# An antibody against a DUF4864 domain, mutation by mutation

How does an antibody grip a surface where greasy side chains sit right beside charged ones? Our target, a DUF4864 domain-containing protein from Alphaproteobacteria, poses that problem with a largely helical patch mixing leucine, phenylalanine and methionine with arginine and lysine. Every structure and binding effect here is a model's prediction, with no experiment behind it.

Target sequence: MRYVIALLLAISLAPAGLRAQGSEIPDVIRDQISAFQADDFTAAFDHASPTIKRLFGTPERFGQMVQSGYPMVYRPADVQMLDLREMGAARIQRVMIRDAEGRLHFLDYQMIPSDAGWQIDGVQIVRDGQVGA

Starting antibody Fv: VH: QVKLQQSGAEFVKAGASVKLSCKTSGYTLPSSFMHWVKQSPGQGLEWIGEIDIENGETNYNQKFKGKATLTVDKSSSTAYMHLNSLTSEDSAVYYCTSVTLFSDSWGQGTTVTVSS VL: DIELTQSPLSLPVSLGDQASISCTSSQSLLVFEIIQALHWYLQKPGQSPKLLIYTASKRASGVPDRFSGSGSGTDFTLKISRVEAADLGIYFCSQLLRDPVTFGGGTKLEIK

Modelled complex:
Amino acid sequence: MRYVIALLLAISLAPAGLRAQGSEIPDVIRDQISAFQADDFTAAFDHASPTIKRLFGTPERFGQMVQSGYPMVYRPADVQMLDLREMGAARIQRVMIRDAEGRLHFLDYQMIPSDAGWQIDGVQIVRDGQVGA
Amino acid sequence: QVKLQQSGAEFVKAGASVKLSCKTSGYTLPSSFMHWVKQSPGQGLEWIGEIDIENGETNYNQKFKGKATLTVDKSSSTAYMHLNSLTSEDSAVYYCTSVTLFSDSWGQGTTVTVSS
Amino acid sequence: DIELTQSPLSLPVSLGDQASISCTSSQSLLVFEIIQALHWYLQKPGQSPKLLIYTASKRASGVPDRFSGSGSGTDFTLKISRVEAADLGIYFCSQLLRDPVTFGGGTKLEIK
Repeated sequence: MRYVIALLLAISLAPAGLRAQGSEIPDVIRDQISAFQADDFTAAFDHASPTIKRLFGTPERFGQMVQSGYPMVYRPADVQMLDLREMGAARIQRVMIRDAEGRLHFLDYQMIPSDAGWQIDGVQIVRDGQVGA
Repeated sequence: QVKLQQSGAEFVKAGASVKLSCKTSGYTLPSSFMHWVKQSPGQGLEWIGEIDIENGETNYNQKFKGKATLTVDKSSSTAYMHLNSLTSEDSAVYYCTSVTLFSDSWGQGTTVTVSS
Repeated sequence: DIELTQSPLSLPVSLGDQASISCTSSQSLLVFEIIQALHWYLQKPGQSPKLLIYTASKRASGVPDRFSGSGSGTDFTLKISRVEAADLGIYFCSQLLRDPVTFGGGTKLEIK
């Protein structure tokens, strides 16, 4: 009963407060990717959650991780926003990125709300077996 | 290397408050976050919370909300922790620390002893 | 909260022995597909904790190579190949992945 009601009311119960908390989730992600493309790691790091800022300490350490672990995010050829799903107060934004070699990558961006807007709290690369699920 | 200098031991009565300090020695911390950790006589370590010394934003362990208040004086490079309504359960050594995935720095600790 | 369970709580040894300490996390500590957000500390009597191993397996500056860390996900191990007097004290694991930051209960390495 509750899951059915929650699903039917998801659009009508989308809280106005979340929409009023700042920039849209796709805009935050595109802004961070643009900062990487400009090698502006300070601006890219500013979009990160307090957890990520605590873990890496500096924009330079964060930038090094992205260049080595997420080269498709560092230098994308194309970026498309796919489904957005809810997980409590967090949101998972699926993003499809085409890299410079033409390969497609699917990434799940974990987004958390803050007074200043949405922040990126994690990025998981979606593997072949997970794309169909 | 960051050196964190904490204030001296505190001997206080139950019901009182105390304000502990943690000063850097002029070097940039590994990150802008300063953490506070409680070490109880049973040798357990508990994270109290963190403060971003650049903007004063705090994040608390839910267990310590209402007990601890973290502040920073950016001009003197000093972080503070205020503990209110002290009980014998608050008797512990309190550390300030700056920790990332790659490095750490710890203060020497401040002992707080609460008498009834 | 992520719970860290250390074993054993007390580890009596003779000098020159090998020592092994485990830390088990209630949740995976893997971050960004390649980093284990787990540290090992040594606390000697009257001193602050001192970082020994960061990200599960990397030795901190000045830590001798007789210390090694291993493990991934939820299960982690600290090994000391030949215990010296300077190694005695309390060892803690700590996770940095999720708030609140948490610590294992500690393992006291002591002489038999």

HC and LC mark the antibody's heavy and light chains, each numbered sequentially; residues without a chain label belong to the target.

## HC phenylalanine 102 to tryptophan

May I ask whether this mutation is bad news for binding? No, it is predicted to be neither good nor bad. Both rings, in CDR-H3, rest against Phe56 and Arg61, so the larger one finds no new partner.

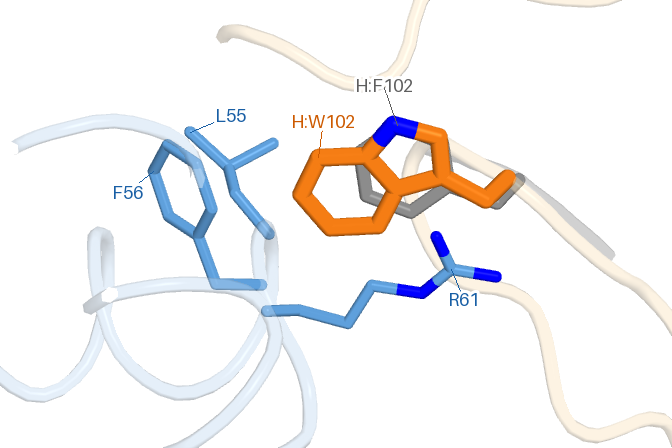
HC phenylalanine 102 to tryptophan near Leu55, Phe56 and Arg61, with the old side chain gray, the new orange and target residues blue. Only one of the repeated predictions is pictured each time, with dashes for its possible hydrogen bonds; the discussion ignores those that don't recur across predictions.

## HC serine 31 to asparagine, HC leucine 101 to isoleucine, LC leucine 96 to arginine

Good or bad for binding? Very bad, by prediction, and no reliable pose emerges. In the starting design, HC Ser31 touches Gly57, while HC Leu101 lies against Leu55 and Phe56 and forms a backbone hydrogen bond with Leu55. LC Leu96 grazes Arg54 and Leu55; an arginine there might repel Arg54, but no mutation is isolated.

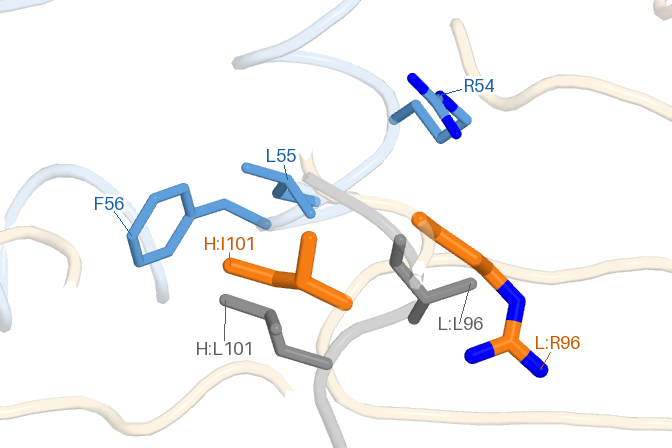
HC leucine 101 to isoleucine and LC leucine 96 to arginine, overlaid on the earlier pose near Arg54, Leu55 and Phe56.

## HC phenylalanine 102 to tyrosine, LC leucine 30 to serine

Frankly, is this pair bad news? No, predicted binding rises, and this becomes the current lead. HC Tyr102 keeps Phe56 and Arg61, and LC position 30 makes no steady contact either way. Nearby, LC Val31 gains Leu55, LC Phe32 gains Val123 and LC Ile34 gains Met65. Perhaps CDR-L1 settles closer, though neither mutation can claim sole credit.

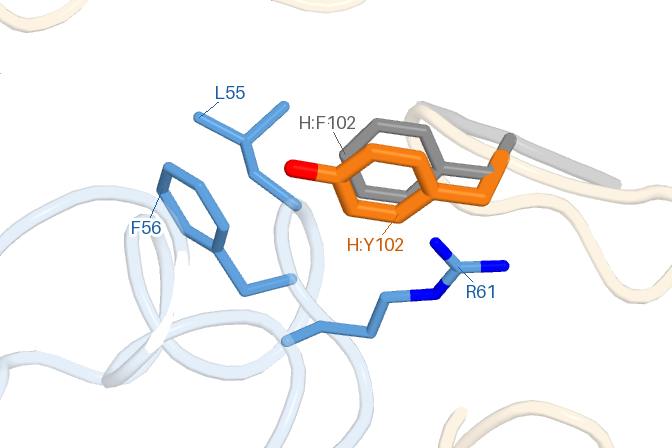
HC phenylalanine 102 to tyrosine near Leu55, Phe56 and Arg61.

## HC tyrosine 102 to threonine, LC leucine 96 to isoleucine

Do these undermine what the current lead does well? Yes, modelled binding falls. HC Thr102 loses Phe56 and only brushes Arg61, and LC Ile34 and LC Ile35 leave Met65. LC Ile96 gains Leu55 packing and a backbone hydrogen bond to Arg54, and LC Arg98 pairs with Asp121, but these apparently cannot offset the losses.

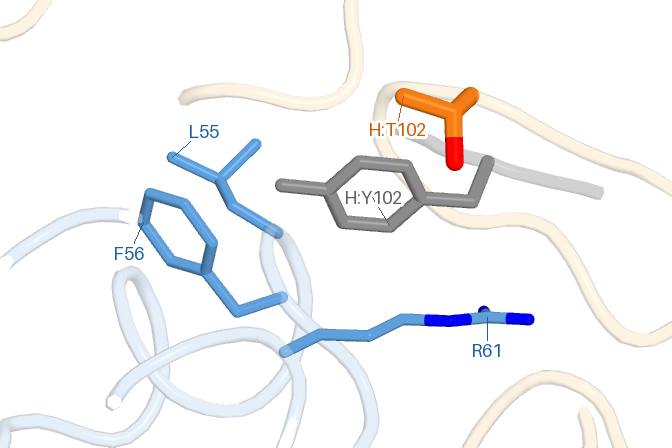
HC tyrosine 102 to threonine near Leu55, Phe56 and Arg61.

## HC phenylalanine 33 to glutamate, HC leucine 101 to tryptophan, LC aspartate 99 to tyrosine

What are these likely to do to binding? Likely diminish it severely; the model finds no convincing pose. Gone are the HC Phe33 ring against Arg54 and the LC Asp99 charge that pairs with it, while tryptophan may crowd Leu55 and Phe56. Any could be responsible.

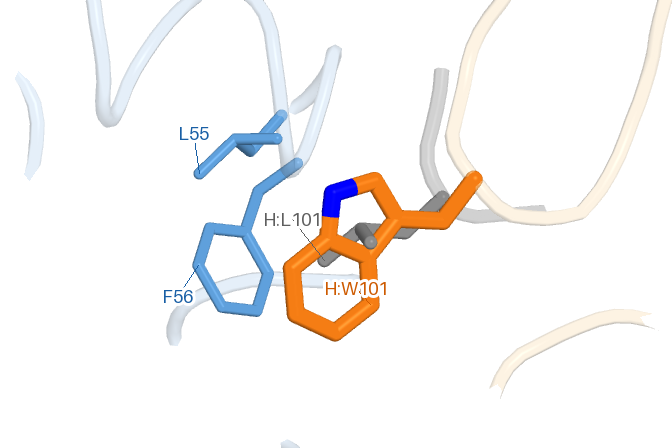
HC leucine 101 to tryptophan, overlaid on the earlier pose near Leu55 and Phe56.

## LC glutamate 33 to serine, LC leucine 96 to isoleucine

Would you call this pair bad news? No, it is predicted to help, and becomes the current lead. LC Glu33 offers Gln124 packing, a hydrogen bond to the Ile125 backbone and a salt bridge with Arg127; serine merely skims that region. LC Ile96 presses on Leu55, which leucine only grazes. Exposed salt bridges compete with water, so this one may be worth little.

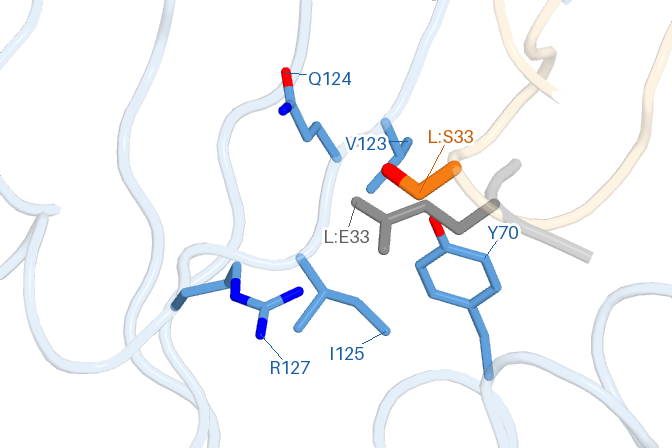
LC glutamate 33 to serine near Gln124, Ile125 and Arg127.

## HC phenylalanine 33 to leucine, HC leucine 101 to isoleucine

Good or bad, these two hydrophobic swaps? Very bad, the model says. Yet HC Leu33 still meets Arg54, and HC Ile101 keeps Leu55, Phe56 and the backbone bond. LC Phe32 does lose Phe62, but the contacts hardly explain so large a drop.

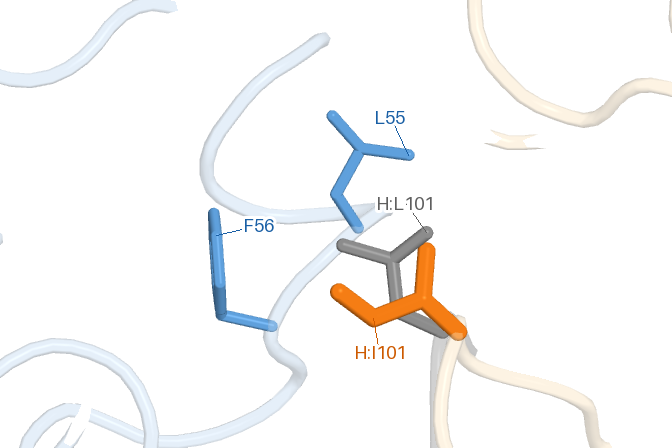
HC leucine 101 to isoleucine near Leu55 and Phe56.

## HC valine 99 to tyrosine, LC phenylalanine 32 to leucine

Honestly, is this bad news? Yes, predicted binding suffers badly. LC Phe32 reaches Ile52, Phe56, Phe62, Met65, Tyr70, Gly122 and Val123; leucine keeps all but Phe62. HC Tyr99, like valine, scarcely reaches Arg54, yet that arginine loses its HC Glu50 packing and LC Asp99 salt bridge. The added bulk may disturb its surroundings.

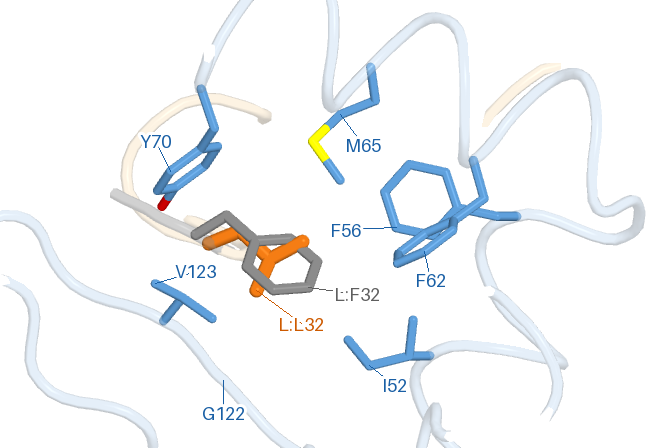
LC phenylalanine 32 to leucine near Ile52, Phe56, Phe62, Met65 and Tyr70.

## HC serine 31 to leucine, HC leucine 101 to lysine

Do these undercut the current lead? Yes, drastically in the prediction, leaving no dependable pose. HC Ser31 only skirts Arg54 and Gly57, whereas HC Leu101 covers Leu55 and Phe56. Burying a charge against those greasy residues is the likelier problem.

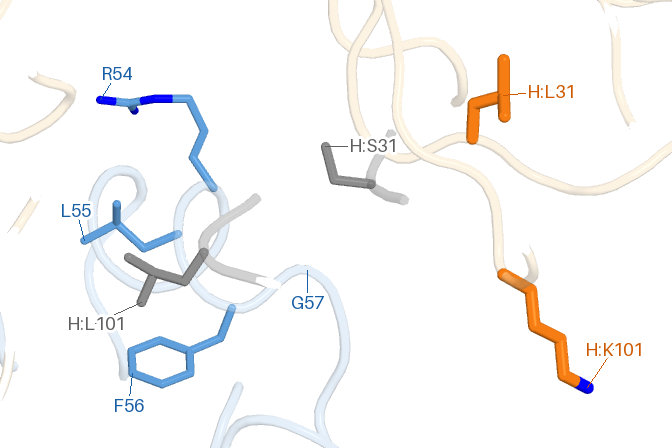
HC leucine 101 to lysine and HC serine 31 to leucine, overlaid on the earlier pose near Arg54, Leu55, Phe56 and Gly57.

## HC phenylalanine 33 to leucine, HC tyrosine 102 to histidine

What should we expect here? Much weaker predicted binding. HC Leu33 stays on Arg54, but the smaller, more polar HC His102 holds Arg61 without Phe56. Despite gains at Gly57 and the LC Ile96 backbone, CDR-L1 loses contacts with Phe62 and Met65. Both designs carrying HC Leu33 fare poorly, hinting that Arg54 prefers a flat ring.

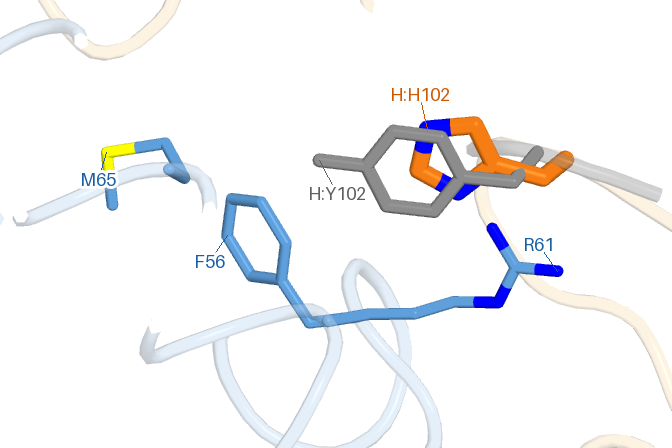
HC tyrosine 102 to histidine near Phe56, Arg61 and Met65.

## LC serine 33 to leucine, LC isoleucine 96 to valine

May I ask if this spells trouble? Yes, a large predicted loss. LC Leu33 grazes Ile125 and Arg127, while the shorter LC Val96 gives up Leu55, though its backbone bonds to Arg54. LC Phe32 loses Phe62 and its backbone hydrogen bond to Tyr70, and LC Ile34 loses Met65, suggesting a displaced loop.

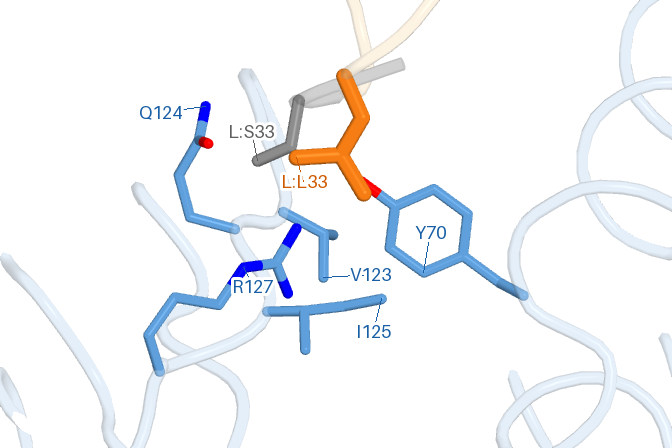
LC serine 33 to leucine near Tyr70, Gln124, Ile125 and Arg127.

## HC proline 30 to glutamine, LC valine 31 to leucine, LC phenylalanine 32 to threonine

Good or bad for binding? Predicted to be very bad. HC position 30 stays at the fringe, and LC Leu31 adds Phe56 to Leu55. But LC Thr32 retains only Tyr70, and LC Ile34 loses Met65 and Tyr70. Threonine is probably too small and polar for the hollow that phenylalanine fills.

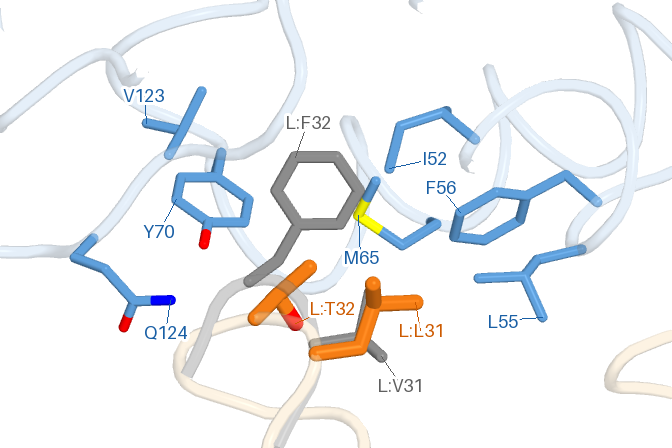
LC phenylalanine 32 to threonine and LC valine 31 to leucine near Leu55, Phe56, Met65 and Tyr70.

## HC glutamate 50 to tyrosine

Be candid: is this bad news? No, computed binding improves, and this single mutation becomes the current lead. In CDR-H2, tyrosine gives up glutamate's salt bridge but still lies against Arg54, which gains a hydrogen bond from the LC Ile96 backbone. A ring can stack with arginine's flat, charged head, and may cost less to bury than a carboxylate.

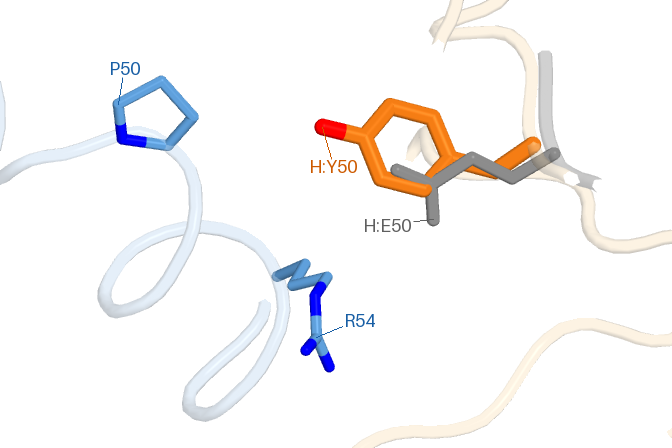
HC glutamate 50 to tyrosine near Pro50 and Arg54.

## HC proline 30 to asparagine

Does this undermine the current lead? No, it keeps pace in the prediction and is not adopted. Both side chains, in CDR-H1, just brush Gly57 and Thr58, so little seems at stake.

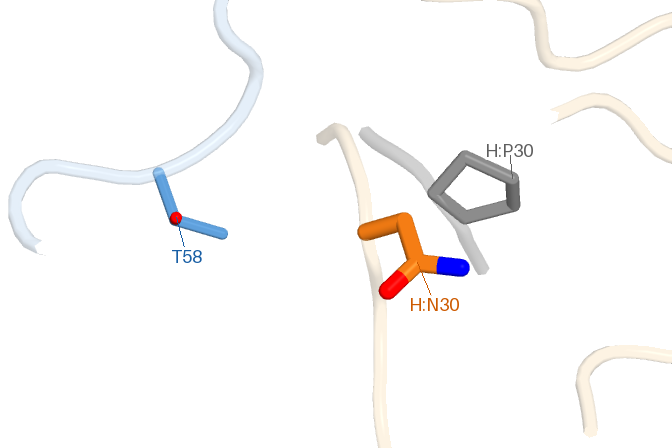
HC proline 30 to asparagine near Thr58.

## HC proline 30 to asparagine, LC serine 33 to glycine, LC alanine 56 to valine

What is this trio likely to do? Likely enhance binding, so it becomes the current lead. HC Asn30 remains peripheral, LC position 56 has no steady contact either way, and LC Gly33 retreats to a light touch on Gln124. Since asparagine alone is neutral, the LC mutations probably matter. Glycine might relax the loop, but the contacts offer no explanation.

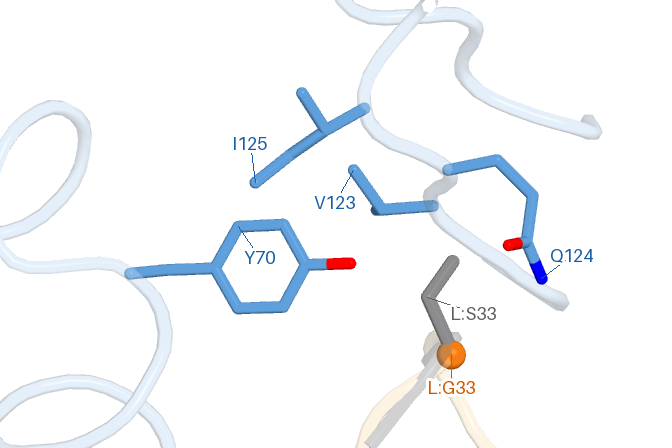
LC serine 33 to glycine near Tyr70, Val123, Gln124 and Ile125.

## LC isoleucine 96 to leucine

Would you consider this reversal bad news? No, predicted binding is about the same, and isoleucine stays. Leucine loses the Leu55 packing but keeps the backbone bond to Arg54, so that packing appears dispensable here.

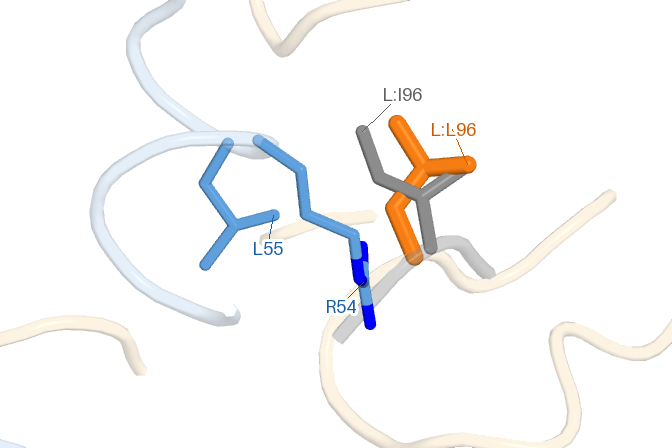
LC isoleucine 96 to leucine near Arg54 and Leu55.

## What does this target want?

The best design carries HC Asn30, HC Tyr50, HC Tyr102, LC Ser30, LC Gly33, LC Val56 and LC Ile96. It is predicted to bind far better than the start, with a confidently modelled interface.

Final sequence: VH: QVKLQQSGAEFVKAGASVKLSCKTSGYTLNSSFMHWVKQSPGQGLEWIGYIDIENGETNYNQKFKGKATLTVDKSSSTAYMHLNSLTSEDSAVYYCTSVTLYSDSWGQGTTVTVSS VL: DIELTQSPLSLPVSLGDQASISCTSSQSLSVFGIIQALHWYLQKPGQSPKLLIYTVSKRASGVPDRFSGSGSGTDFTLKISRVEAADLGIYFCSQILRDPVTFGGGTKLEIK

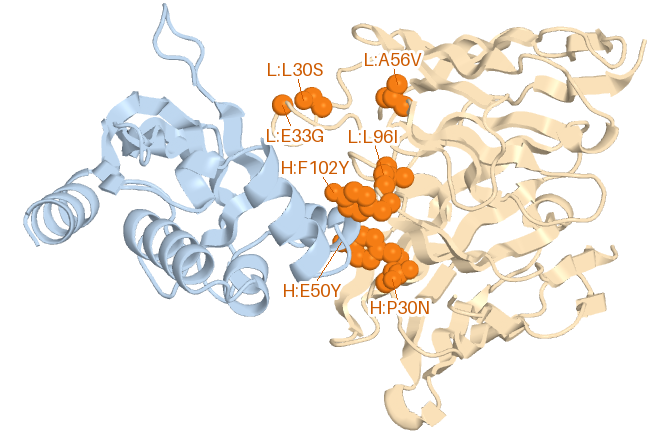
The final complex, with the target pale blue, the antibody pale orange and mutated side chains as orange spheres.

Around Arg54, the predictions favor aromatic rings at HC 33 and HC 50, a salt bridge from LC Asp99, and backbone hydrogen bonds from LC 96 and LC 97. Over Leu55 and Phe56 they favor HC Leu101, with a large aromatic at HC 102 spanning Phe56 and Arg61. In CDR-L1, they favor LC Phe32 reaching Phe62, hydrophobic neighbors at LC 31, 34 and 35, and a small residue at LC 33.

Although these lessons come mostly from combined mutations, the predictions argue against replacing HC Leu101, shrinking the rings at HC 33, HC 102 or LC 32, adding bulk at HC 99, and keeping a salt bridge merely because it is there.